# Fitting a minibinder to a charged helix in a DUF465 protein

The site on this DUF465 domain-containing protein from Sphingomonadales is mostly helical, with exposed leucines set among acidic and basic side chains. The chemical problem is to cover such a surface when its nonpolar groups gain from leaving water and its charged groups pay for it.

The target sequence is: MSEHGQDLHSLFPQATDRLHDLKLNDAHFRTLADRYHALLGEITPIEDGTAPASDERLEDLKKQRLALLDQIGTLIAAEPA

The starting minibinder, 68 residues long, is: SLFPSRFRREFLEPQKDLLIELTNFIFRRNGYKVLSDEELKKLIYEIVENNEFSSGTDFLEYIEEYYQ

Nothing here is measured: both the structures and the outcomes are computational predictions. Each step is made on the baseline, meaning the best design so far, and is carried forward only if it improves on it.

## Step 1: R8→S

The binder's R8 sits in helix 1 and makes no lasting contact with the target. The predicted effect of R8→S on binding is neutral. Serine finds no partner either, which probably explains why shortening the side chain and removing its charge matters so little.

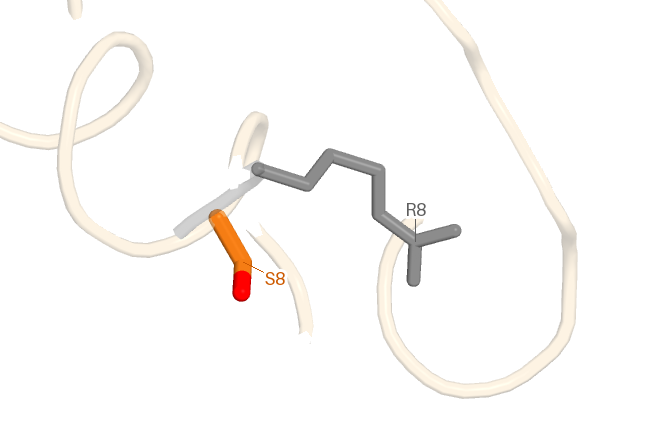
R8→S, with the old binder overlaid on the new pose and no target residue near enough to draw; close-ups show old side chains in gray, new ones in orange and target residues in blue. Only one of the repeated predictions is pictured each time, with dashes for its possible hydrogen bonds; the text counts only contacts that most of the models share.

## Step 2: Q15→Y, L22→V, F25→R

Along binder helix 1, Q15 lies against the target's L66 and L69 and hydrogen-bonds to its D70. L22 nestles among target K62, K63 and L66, while F25 covers target D55, L58 and E59. Against the baseline, the variant is at a large predicted disadvantage.

It has no reliable bound arrangement. Bulk at 15, lost reach at 22 or charge at 25 could each be responsible.

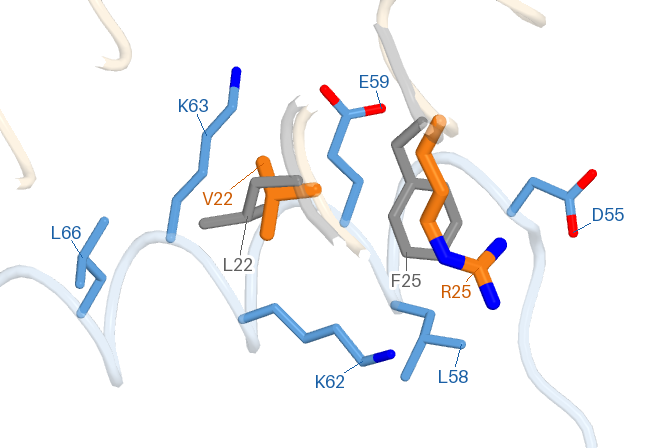
F25→R and L22→V with target D55, L58, E59, K62, K63 and L66.

## Step 3: F7→H, Q15→M, E21→D

Binder F7 rests on target A77, Q15 bonds to target D70, and E21 forms a salt bridge with target K62, close to E47. When you put these substitutions into the binder, predicted affinity falls sharply.

H7 lets go of the target, and M15 keeps only target L69, although D21 preserves the salt bridge. Binder L18 also loses its packing, while I26 and R29 gain contacts farther along. Helix 1 seems to sit differently, but no single substitution can be blamed.

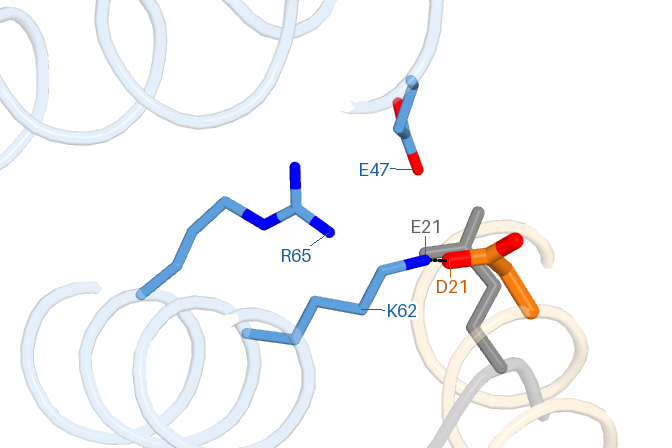
E21→D with target E47, K62 and R65.

## Step 4: F25→M

The ring of binder F25 spans the target's D55, L58 and E59. With F25→M, the modelled interface is likely better than the baseline's, and this variant becomes the new baseline.

Methionine keeps L58 and E59 but gives up D55, so the contacts alone don't explain the gain. A flexible chain may fit beside these acidic residues more easily than a rigid ring.

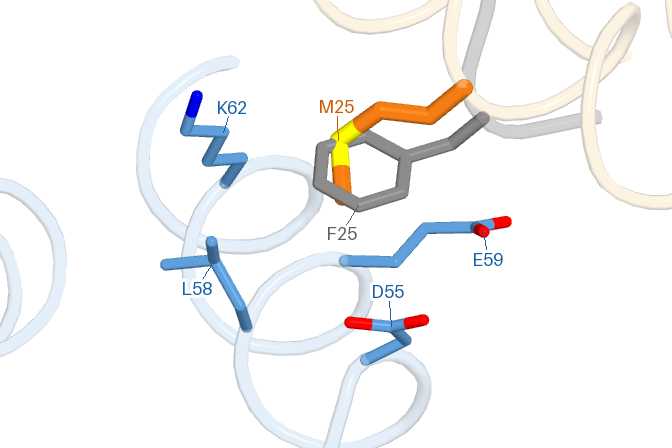
F25→M with target D55, L58, E59 and K62.

## Step 5: R6→L, L18→D, E21→L

Binder R6 only grazes target A77, L18 sits among target K62, R65 and L66, and E21 pairs with that same K62. The computed effect on binding is strongly negative.

The binder shifts. L6 reaches target F12 and G73, L21 disengages, and D18 forms salt bridges with target K62 and R65 while approaching the acidic E47. Binder L22, M25 and R29 all lose some packing, and the new ion pairs apparently cannot make up the difference.

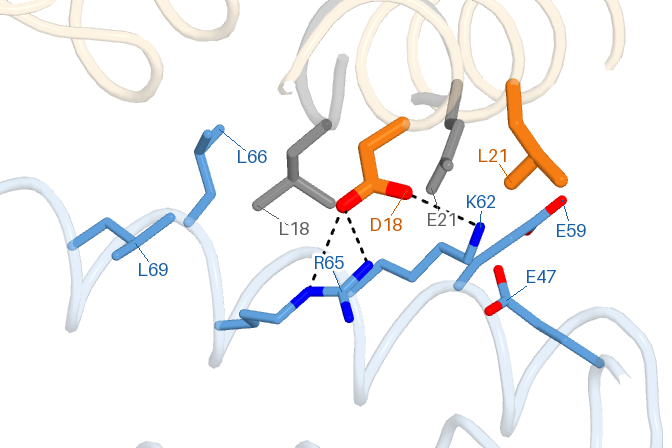
L18→D and E21→L with target E47, E59, K62, R65, L66 and L69.

## Step 6: P14→V, N24→Q, D58→E

Binder P14 touches target F12, whereas binder N24 and D58 have no regular partners. In predicted binding, this variant and the baseline tie.

V14 contacts target L11 as well as F12, and the other two positions stay uninvolved. The added contact brings no evident benefit in this combination.

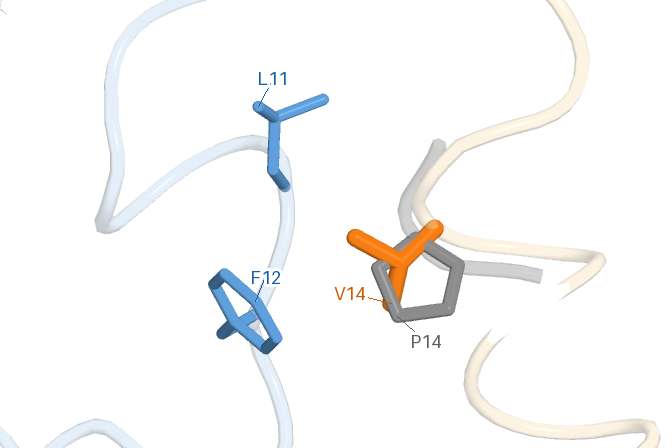
P14→V with target L11 and F12.

## Step 7: G56→V

At the start of binder helix 3, the backbone of G56 hydrogen-bonds to target D70. When you put valine here, expected affinity drops steeply.

The bond survives, and V56 now leans on target L66. Binder L19 loses that leucine and M25 loses target L58, while binder R6 and F11 gain contacts near the target's C-terminus. The branched side chain probably crowds L66 and disturbs the seating of helix 1.

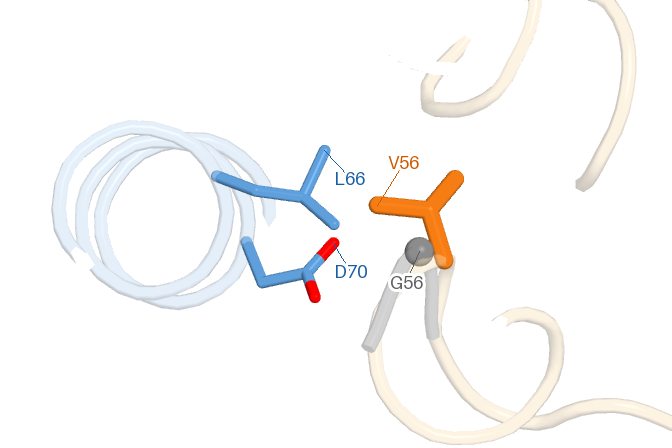
G56→V with target L66 and D70.

## Step 8: F11→Y, Q15→F, L22→W

In the baseline, binder F11 rests against target D70, Q15 engages target L66, L69 and D70, and L22 meets target K62, K63 and L66. The predicted interface after these substitutions is likely far worse than the baseline's.

No dependable placement emerges. All three side chains grow, so crowding is plausible, and phenylalanine cannot supply glutamine's hydrogen bond.

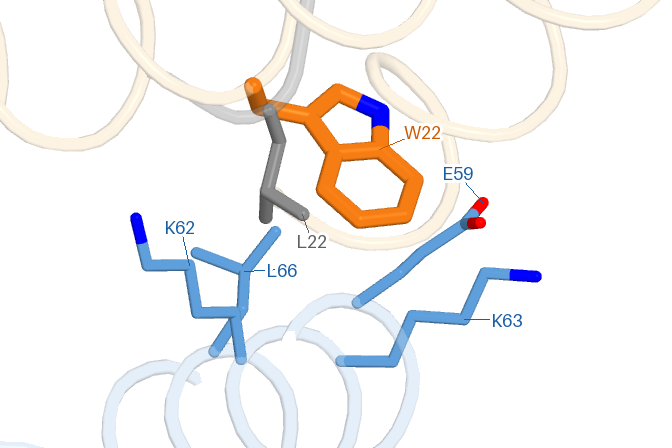
L22→W with target E59, K62, K63 and L66.

## Step 9: L22→D

This step changes only binder L22, between the target's K62, K63 and L66. The modelled effect on binding is strongly negative.

The binder can no longer be placed with confidence. Two lysines might seem to invite an aspartate, but their long hydrocarbon stems, together with L66, probably form a nonpolar cradle. A short carboxylate there would lose water without replacing leucine's packing.

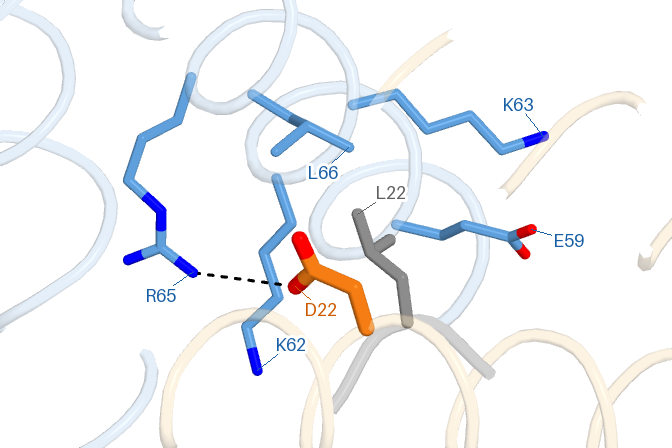
L22→D with target E59, K62, K63, R65 and L66.

## Step 10: L18→T

One helical turn earlier, binder L18 fits against target K62, R65 and L66. Comparing L18→T with the baseline, the predicted advantage goes to the baseline by a wide margin.

Threonine only brushes R65 and L66, and a new contact between binder F11 and target G73 does not compensate. This position appears to need leucine's nonpolar reach, which aspartate also lacks.

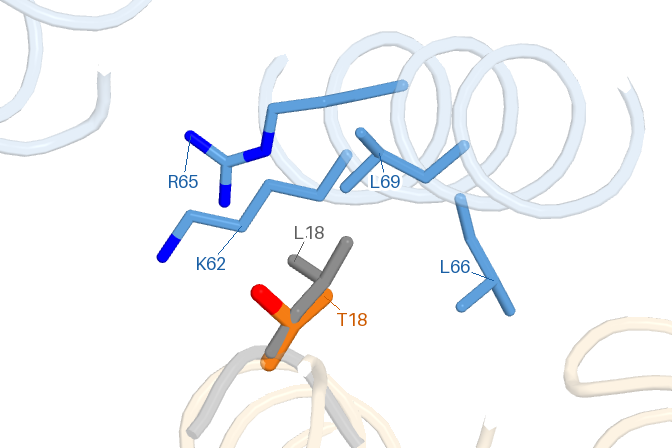
L18→T with target K62, R65, L66 and L69.

## Step 11: Q15→E, E21→L, S55→G

Binder Q15 and the loop residue S55 both meet target D70, and E21 pairs with target K62. When you make these substitutions, predicted affinity falls.

E15 still lies on target L66 and L69 and bonds to the backbone of D70, but it brings a negative charge near that aspartate. L21 and G55 hardly reach their partners, and binder M25 and R29 lose some packing. Repulsion and the missing salt bridge may both contribute.

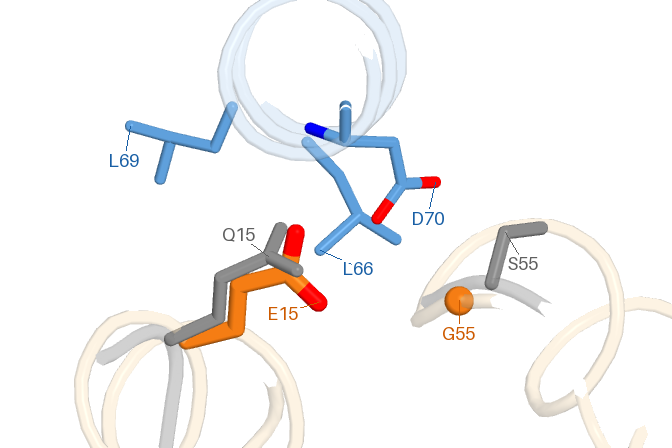
Q15→E and S55→G with target L66, L69 and D70.

## Step 12: L19→F, L60→G, E64→I

Binder L19 touches target L66. From helix 3, L60 covers target K63 and L66, and E64 forms a salt bridge with that lysine. The variant's computed interface is likely much worse than the baseline's.

Its bound position is too uncertain to read contacts from. The substitutions alter the cover over L66 from both helices and remove an ion pair, and glycine may also destabilize helix 3.

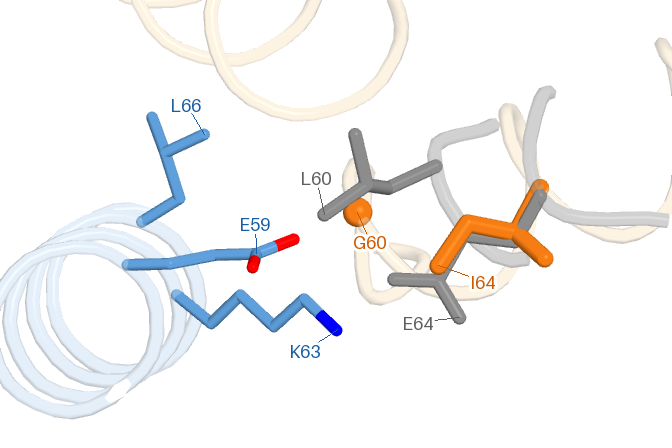
L60→G and E64→I with target E59, K63 and L66.

## Step 13: E10→I, P14→A, F59→L

Binder E10 lies against target A77 and P14 against target F12, while binder F59 has no persistent target contact. The predicted effect on binding is positive, so all three join M25 in the baseline.

A14 touches target L11 and F12, and neither I10 nor L59 engages the target. Binder Q15 gains a hydrogen bond to the backbone of target L66. Removing proline may relax helix 1, but valine also removes it and reaches L11 in step 6 without a gain, so the credit stays with the group.

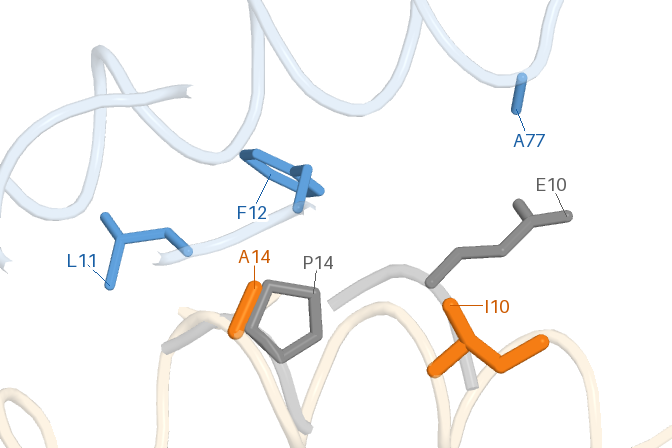
P14→A and E10→I with target L11, F12 and A77.

## Step 14: Q15→S, S54→K, G56→N

Binder Q15 now bonds to target L66 and D70 and lies against L66 and L69. Binder S54 has no steady partner, and G56 offers its backbone to target D70. Set against the baseline, the variant comes out level in predicted binding and is not kept.

S15 merely skims the two leucines, K54 stays free, and N56 keeps the backbone bond while touching target L66. These contacts don't explain why losing glutamine's bonds carries no net cost.

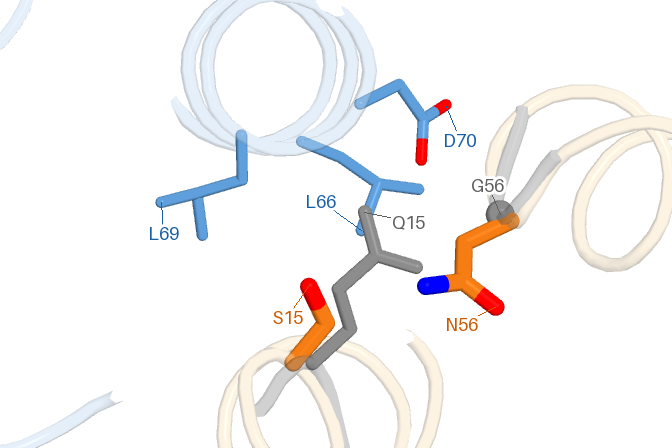
Q15→S and G56→N with target L66, L69 and D70.

## Step 15: G56→N

Here binder G56, with its backbone bond to target D70, changes alone. When you put in asparagine, modelled affinity falls.

N56 again keeps that bond and touches target L66, but binder Q15 loses its bond to the L66 backbone. Like valine, asparagine may compete for room around this leucine. The smaller S15 could relieve that crowding in step 14, though K54 might also play a part.

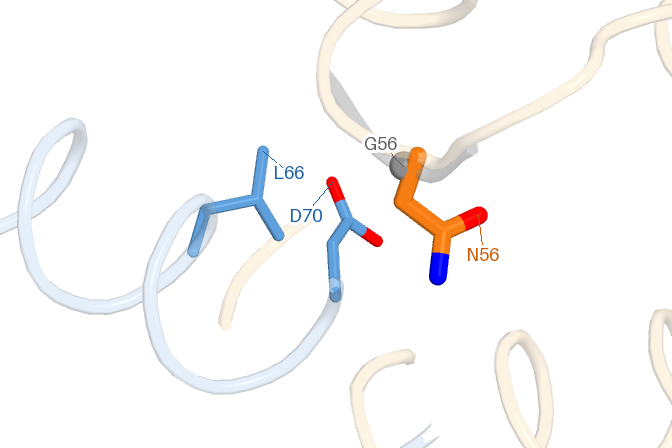
G56→N with target L66 and D70.

## Step 16: N51→Q

Binder N51 lies in a loop, without a stable target contact. With N51→Q, the predicted interface is likely on a par with the baseline's, which stays. Glutamine is equally unengaged, as one might expect for a conservative change outside the interface.

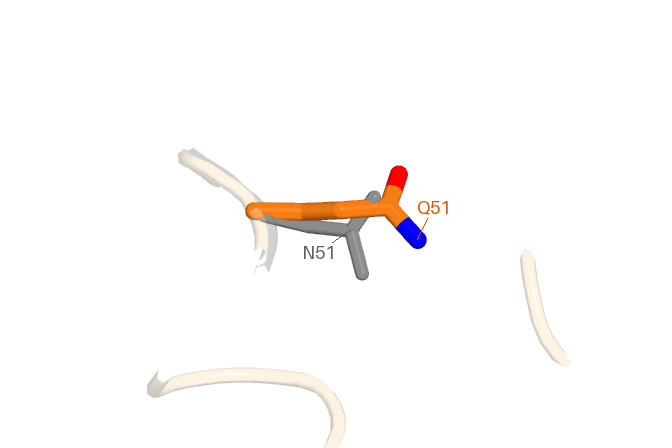
N51→Q, with no target residue near enough to draw.

## What this target wants from a binder

The best design carries E10→I, P14→A, F25→M and F59→L. It is predicted to bind far better than the start, with a confidently modelled interface.

Its sequence is: SLFPSRFRRIFLEAQKDLLIELTNMIFRRNGYKVLSDEELKKLIYEIVENNEFSSGTDLLEYIEEYYQ

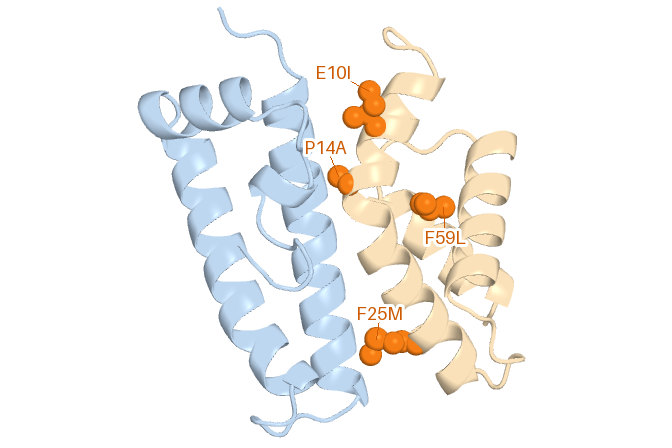
The final complex, with the target in pale blue, the binder in pale orange and side chains that differ from the start as orange spheres.

The predictions favor a nonpolar core, with binder leucines 18, 19, 22 and 60 gathered around target L66 and the neighboring K62, K63 and R65. The evidence is clearest at 18 and 22, where a single short polar or acidic replacement is very costly. Toward the edges, methionine is preferred to phenylalanine at binder position 25, against target L58 and E59. Alanine at 14 fits against target L11 and F12, though its own contribution is not isolated.

Polar contacts surround that core. Binder Q15, T57 and the G56 backbone hydrogen-bond to target D70, while binder E21, R29 and E64 pair with target K62, E59 and K63, respectively. None of these salt bridges is tested alone, and Q15 is replaceable in one combination.

The predictions favor keeping glycine at 56 while Q15 is present. They argue against trading core leucines for charges, even beside oppositely charged target residues, and more tentatively against large aromatics in the core or an acid facing target D70.